# Substitutions in a minibinder against BioD

The target was ATP-dependent dethiobiotin synthetase BioD from a Gammaproteobacteria bacterium.

Target sequence: MRGFLVTGTDTDVGKTWFMLKFGALLERENQDFHFLKPVESGCIEPNGDIIPKDAVQFSKLENAPLTTICKYMFKAYASPPKAAEMEGKSINIDQILNFIDKNKENDKNFINIVEGCGGFFSPIAQNKLTADLAESLKLPIILVVKNTLGCINHTLLSIQAIKKLNLDLKVIVLNNMSENTPLDNYSEISNYTSIPVVKLEYNQELSEEILKYIK

Starting binder sequence: SRREIHRAVENSEEWKAKERAINALKEAYERGASLEEIRRLIRELEKKLEALLEANKNAVEEAVYFVEMKVRQARRYARYVGELSEERAAQ

Modelled complex:
């Protein structure tokens, strides 16, 4: 399939925020896309209906039914296999891969955008990491990095892990999650890798510059 | 400005008719409407999408671009709902 896996250096680095900004950019560019987030933990259940907050945002932006984006929903704010266990359930990698295969867009003009769970080495299924999903999909990778102290180390470690698995890292997205960041991590990361770095500024549209690096 | 152009399109009768048609389809799908009703609503939506395209075919380039993008998005939604409703009916 044609598309990208969006992963991060850690949990809460802004992968969902990036996904929404990337989708909005693709929409402005008249490029068809489809979001896939097969598993979401930390869901709420206000009236007996479990609500995957991230996947709902994807459904609204894309204007696609939620069931084409997300299937496995757990309430606990934990990694998917742990959250499933806490509810007396399980989640395995084959369920995730099967959902993606059934719901991906196969038209050559579509870009499928798969959101990973946590950071690159975070659990996504029983005994499986986001890295294992990445290996199975063999999609080009977008790495989201929260622009904070220590992010250079986390970025370089993630790059090495991705490269060790012979996967295609296309671009690093440095996510500024506040207005005031005195750190010049953009320049610093760029000095240690040839992988392109694009900034996502606080509450700004994603620059079309990223399109150069993802073809 | 681009925002002003989009707003002018959104104030048109063809746009409002399209919005009513897509909202009717969304509401029917969410309540588990029959495949027959879903298919009828998809046909009604397609009529409104064609009218919206026609009404804007000679508009400024940004308006044409905006309408074409929104029509394609609505058609994709209708395709998903049609396929999901067929699967549901087959079970």
């Amino acid at each position: 399939m044609r598309g990208f896996l969006v992963t991060g250096t850690d949990t809460d680095v802004g992968k969902t925020w990036f996904m929404l900004k990337f989708g909005a950019l693709l929409e402005r560019e008249n490029q068809d896309f489809h979001f896939l987030k097969p598993v979401e933990s930390g869901c709420i259940e206000p009236n007996g209906d479990i609500i995957p907050k991230d996947a709902v945002q994807f459904s609204k932006l894309e204007n696609a039914p939620l069931t084409t984006i997300c299937k496995y929903m757990f309430k606990a704010y934990a990694s998917p296999p742990k959250a499933a266990e806490m509810e007396g359930k399980s989640i395995n990698i084959d369920q995730i891969l099967n959902f993606i295969d059934k719901n991906k867009e196969n038209d050559k003009n579509f870009i499928n955008i798969v959101e990973g769970c946590g950071g690159f080495f975070s659990p996504i299924a029983q005994n499986k990491l986001t890295a294992d999903l990445a290996e199975s999909l063999k999609l080009p990778i977008i790495l989201v990095v929260k622009n904070t102290l220590g992010c250079i180390n986390h970025t370089l470690l993630s790059i090495q892990a991705i490269k060790k698995l012979n996967l295609d890292l296309k671009v690093i997205v440095l996510n500024n999650m506040s207005e005031n960041t005195p750190l010049d991590n953009y320049s610093e990361i760029s000095n240690y890798t040839s992988i392109p770095v694009v900034k996502l500024e606080y509450n700004q549209e994603l620059s079309e510059e990223i399109l150069k690096y993802i073809k | 400005s681009r925002r002003e152009i989009h707003r002018a399109v959104e104030n048109s009768e063809e746009w409002k008719a399209k919005e009513r048609a897509i909202n009717a389809l969304k509401e029917a799908y969410e309540r588990g409407a029959s495949l027959e009703e879903i298919r009828r609503l998809i046909r009604e939506l397609e009529k409104k999408l064609e009218a919206l395209l026609e009404a804007n075919k000679n508009a400024v380039e940004e308006a044409v671009y905006f309408v074409e993008m929104k029509v394609r998005q609505a058609r994709r939604y209708a395709r998903y709902v049609g396929e999901l409703s067929e699967e549901r009916a087959a079970q």

All structures and outcomes described here were computed rather than measured, so real binding may differ.

## 1. Q73→L

The modeled complex suggested that Q73→L loosened binding relative to the starting parent sequence. Q73, on binder helix 4, had hydrogen-bonded to target E27, which a leucine side chain cannot do. The mutant could not be placed reliably on the target.

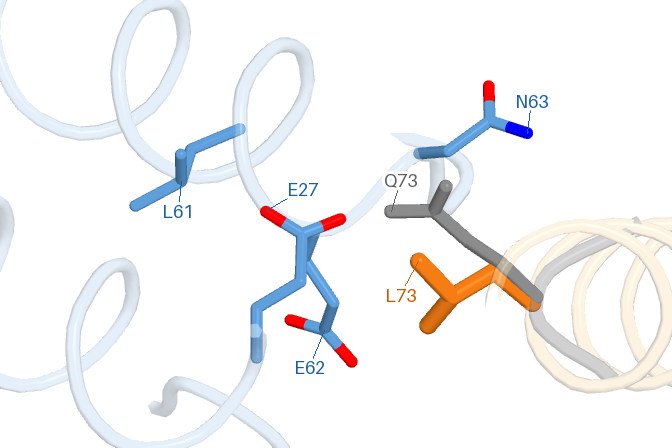
Q73→L overlaid on the parent pose near target E27 and N63, with the old side chain gray, the new one orange and target residues blue. Here and below, any dashes link polar atoms that lie close in one sampled model; the description keeps to bonds found in a majority of the models.

## 2. R72→N

In the R72→N mutant, predicted recognition of the target was poorer than in the parent sequence. R72, on binder helix 4, had formed a hydrogen bond with target N30 and a salt bridge with target D32. Short, neutral asparagine probably could not replace them, and the binding geometry became uncertain.

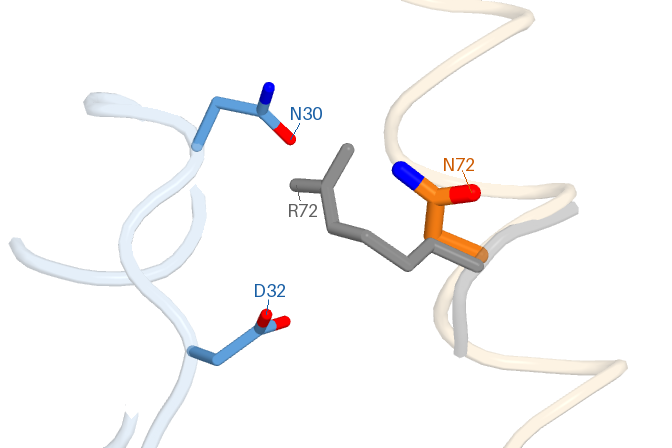
R72→N beside target N30 and D32.

## 3. Y77→M/Y80→K

What Y77→M/Y80→K did to predicted binding was weaken it. On binder helix 4, Y77 had rested against target N63, A64 and P65, while Y80 had touched target A64, P65 and T68 and hydrogen-bonded to E105. No dependable complex emerged, and neither substitution could be blamed alone.

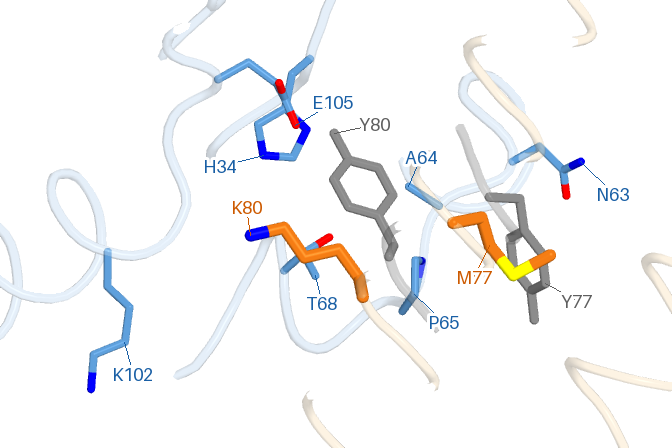
Y77→M/Y80→K near target N63, P65 and E105.

## 4. Y80→L

The thing to know about Y80→L is that it greatly strengthened the modeled interaction. Leucine gave up tyrosine's hydrogen bond to target E105 and touched only P65. Elsewhere, binder R76 gained a hydrogen bond to target H34, and binder E87 a salt bridge to target K102. A smaller nonpolar residue may have suited the proline ring while letting neighbors settle better. This mutant became the parent sequence.

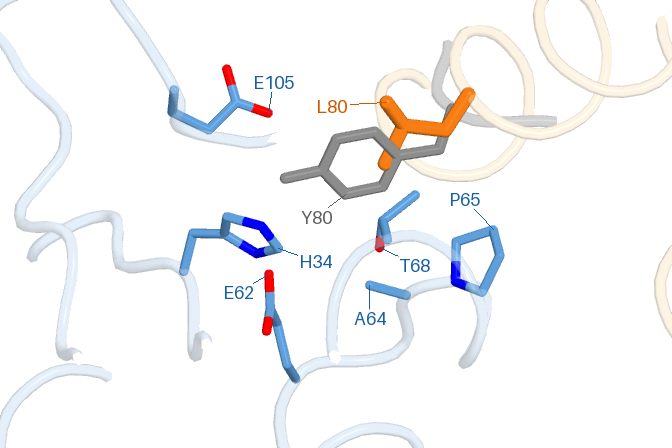
Y80→L near target P65, T68 and E105.

## 5. Y65→Q/R76→E

Modeling suggested that Y65→Q/R76→E bound far more loosely than the parent sequence. On binder helix 4, Y65 had touched target N30, and R76 had formed salt bridges with target E62 and E105. Glutamate would plausibly repel those acids, but the mutant lacked a reliable placement and the two effects were not separated.

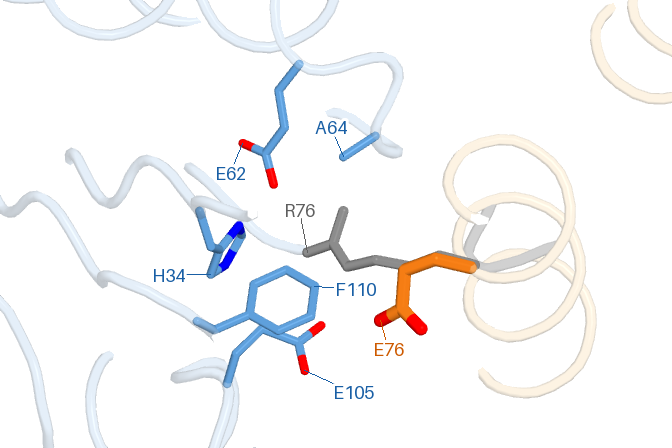
R76→E overlaid on the parent pose near target H34, E62 and E105.

## 6. Y77→R

With Y77→R, computed recognition was far poorer than in the parent sequence. The binder's tyrosine had covered target N63, A64 and P65, an uncharged loop segment offering arginine no salt bridge. That mismatch may explain why no convincing arrangement emerged.

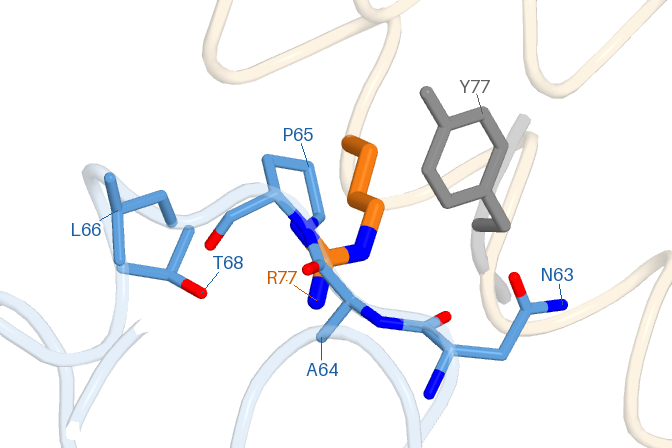
Y77→R overlaid on the parent pose beside target N63, A64 and P65.

## 7. W15→Y/M69→F

The predicted effect of W15→Y/M69→F was to strengthen binding. Position 15, on binder helix 2, made no consistent target contact with either residue. On helix 4, M69 had touched target E27 and N30, and the broad phenylalanine ring also reached Q31 and D32. That wider coverage may have helped, although it was never tested alone.

Elsewhere, binder R2 gained a salt bridge to target E29, binder E62 hydrogen-bonded to target N30, and binder R3 approached the like-charged target R28. Binder R72 lost its hydrogen bond to target N30, and binder E87 its bridge to target K102. Both substitutions were carried forward.

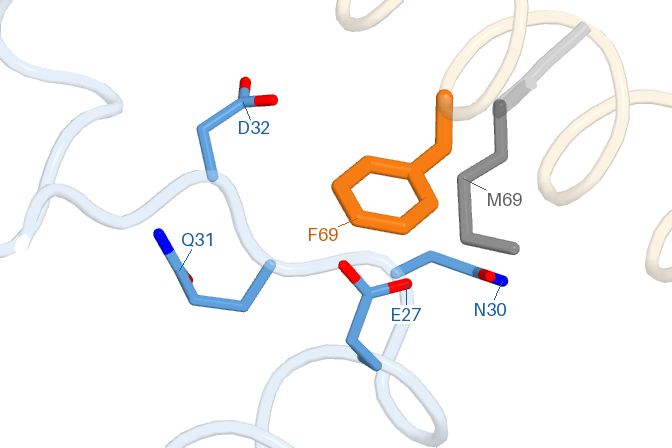
M69→F beside target E27, N30, Q31 and D32.

## 8. K26→N/F66→L

The main point about K26→N/F66→L is that it weakened the predicted interaction. K26, on binder helix 2, had hydrogen-bonded to target N63, whereas the shorter asparagine made no lasting contact. F66, on binder helix 4, had leaned on target N30, whereas leucine only grazed target E27. Either loss could have mattered.

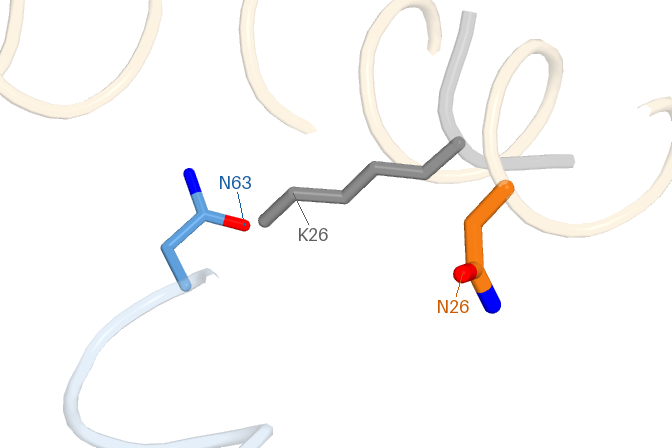
K26→N beside target N63.

## 9. Y77→T

The modeled complex indicated that Y77→T loosened binding relative to the parent sequence. Threonine still touched target N63 and hydrogen-bonded to its backbone, but no longer reached A64 or P65. Together with the arginine result, this suggested that the loop favored a broad aromatic ring.

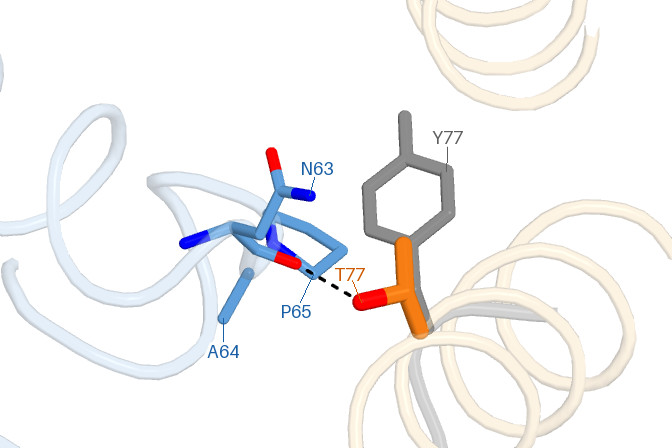
Y77→T beside target N63, A64 and P65.

## 10. Y65→K

In the Y65→K mutant, predicted recognition improved over the parent sequence. Both side chains merely brushed target N30, while H6, on binder helix 1, gained contact with target R28. The local contacts did not explain the improvement. K65 joined the parent sequence.

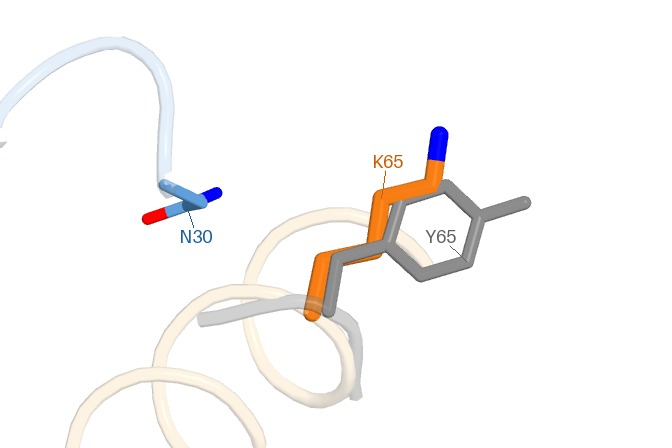
Y65→K beside target N30.

## 11. R72→N/L84→F

What R72→N/L84→F did to modeled binding was weaken it greatly. In this parent sequence, R72 had bonded to the backbone of target N30 and paired with target D32, and asparagine kept neither contact. Farther along binder helix 4, phenylalanine retained leucine's contact with target P65 and added T68. The lost arginine seemed the likelier cause, given mutant 2.

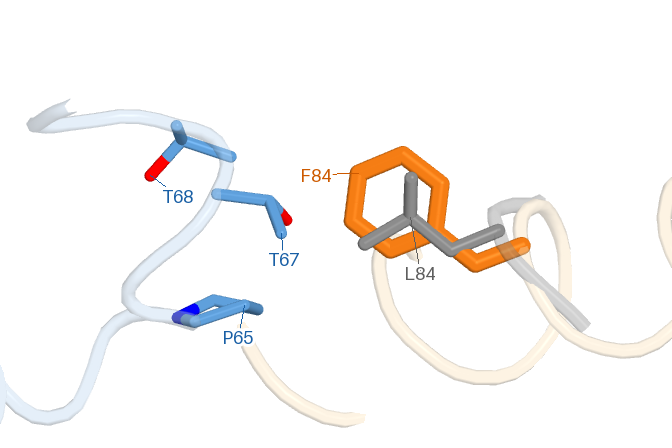
L84→F near target P65, T67 and T68.

## 12. R72→N

The thing to know about R72→N alone is that it greatly weakened the predicted interaction relative to the current parent sequence. Without arginine's links to target N30 and D32, the binder had no trustworthy placement. L84→F was therefore not needed to explain the previous decline.

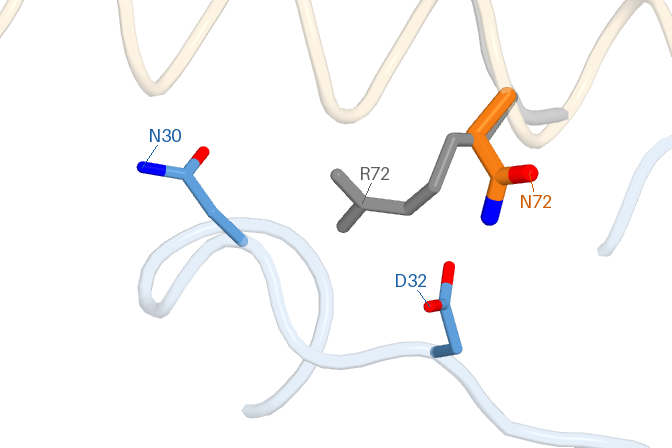
R72→N overlaid on the parent pose beside target N30 and D32.

## 13. R76→N

Modeling suggested that R76→N loosened binding sharply. Besides pairing with target E62 and E105, binder R76 had hydrogen-bonded to target H34 and lain against F110. Asparagine presumably lacked both the reach and the charge for this site, and the mutant's position on the target was unresolved.

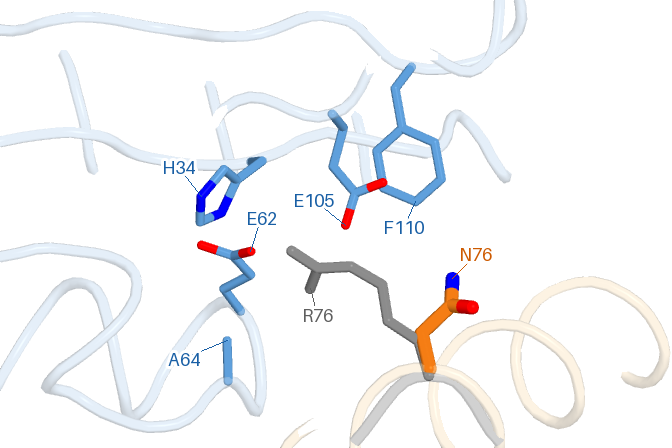
R76→N overlaid on the parent pose near target H34, E62, E105 and F110.

## 14. R72→K

In the R72→K mutant, expected recognition was far poorer than in the parent sequence. Lysine lay against target D32 and preserved that salt bridge, but lost the backbone hydrogen bond to target N30. Binder E62 also lost its bond to target N30, and binder H6 its contact with target R28. Charge alone seemed insufficient, perhaps because arginine's branched tip can engage separate partners more readily.

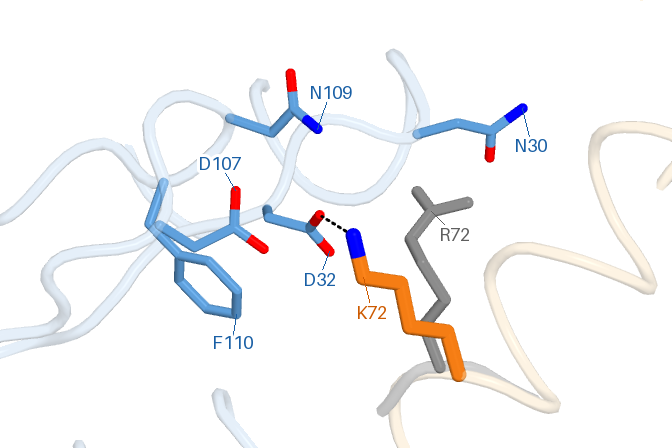
R72→K near target N30 and D32.

## 15. K26→L/V81→Y

The computed effect of K26→L/V81→Y was to weaken binding. Leucine lost lysine's hydrogen bond and packing with target N63. Position 81, on binder helix 4, touched target P65 before and after, but binder Y77 lost target A64 and P65. The bulky new tyrosine may have displaced its neighbor, though neither substitution was isolated.

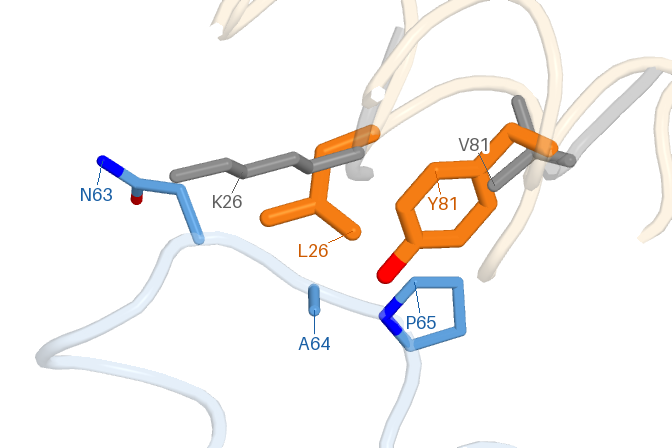
K26→L/V81→Y near target N63, A64 and P65.

## 16. R76→F/L80→M

The main point about R76→F/L80→M is that it greatly weakened the modeled interaction. Phenylalanine touched target H34, E105 and F110 but formed none of arginine's polar bonds. Methionine kept leucine's contact with target P65 and added T68. The added packing apparently could not replace the charge pairing, in line with R76→N.

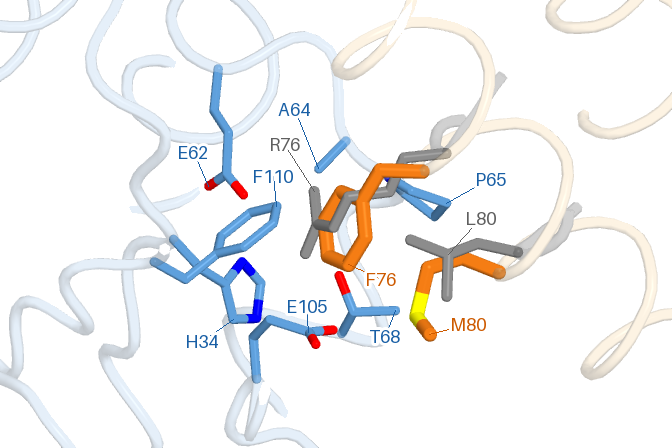
R76→F/L80→M near target H34, P65, E105 and F110.

## 17. H6→K

The modeled complex suggested that H6→K left binding about the same. Histidine had rested against target R28, whereas lysine hydrogen-bonded to its backbone, as did binder R2. Binder R3 left the like-charged target R28 but lost a salt bridge to target E205, and binder E62 lost its bond to target N30. Gains and losses may have balanced, and the parent sequence was retained.

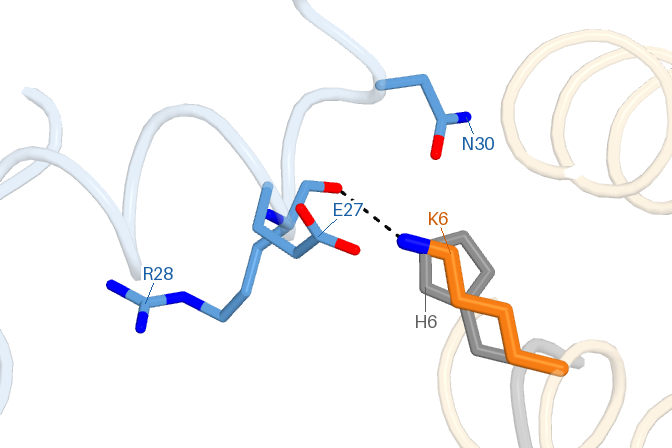
H6→K near target E27, R28 and N30.

## The best design and what the target favored

The best design carried W15→Y/Y65→K/M69→F/Y80→L and was predicted to bind far better than the starting binder.

Final binder sequence: SRREIHRAVENSEEYKAKERAINALKEAYERGASLEEIRRLIRELEKKLEALLEANKNAVEEAVKFVEFKVRQARRYARLVGELSEERAAQ

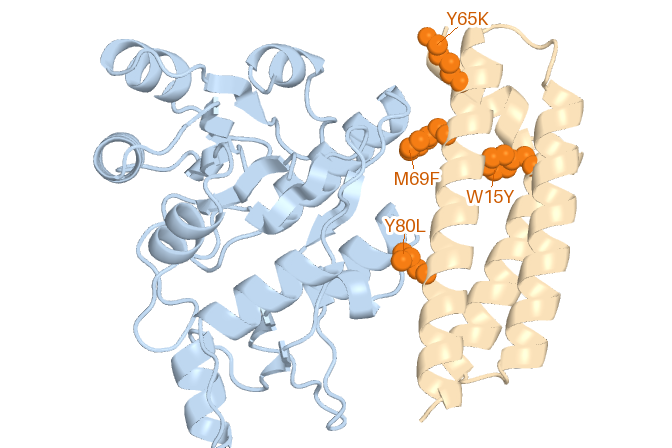
The final complex, with the target pale blue, the binder pale orange and side chains that differ from the start as orange spheres.

The predictions favored an interface carried by binder helix 4, with arginine at 72 for target N30 and D32, and at 76 for target H34, E62 and E105. They also favored tyrosine at binder position 77 across the target's N63–P65 loop, and compact, nonpolar leucine at 80 beside that proline. Target E27 was met by a hydrogen-bonding Q73 and a positive K70 on the binder. Binder K65 was preferred to tyrosine for unclear reasons, while support for binder F69 and K26 came only from paired substitutions.

The predictions argued against replacing either arginine, even with lysine at 72, against removing the ring at 77, and against a nonpolar residue such as leucine at 73.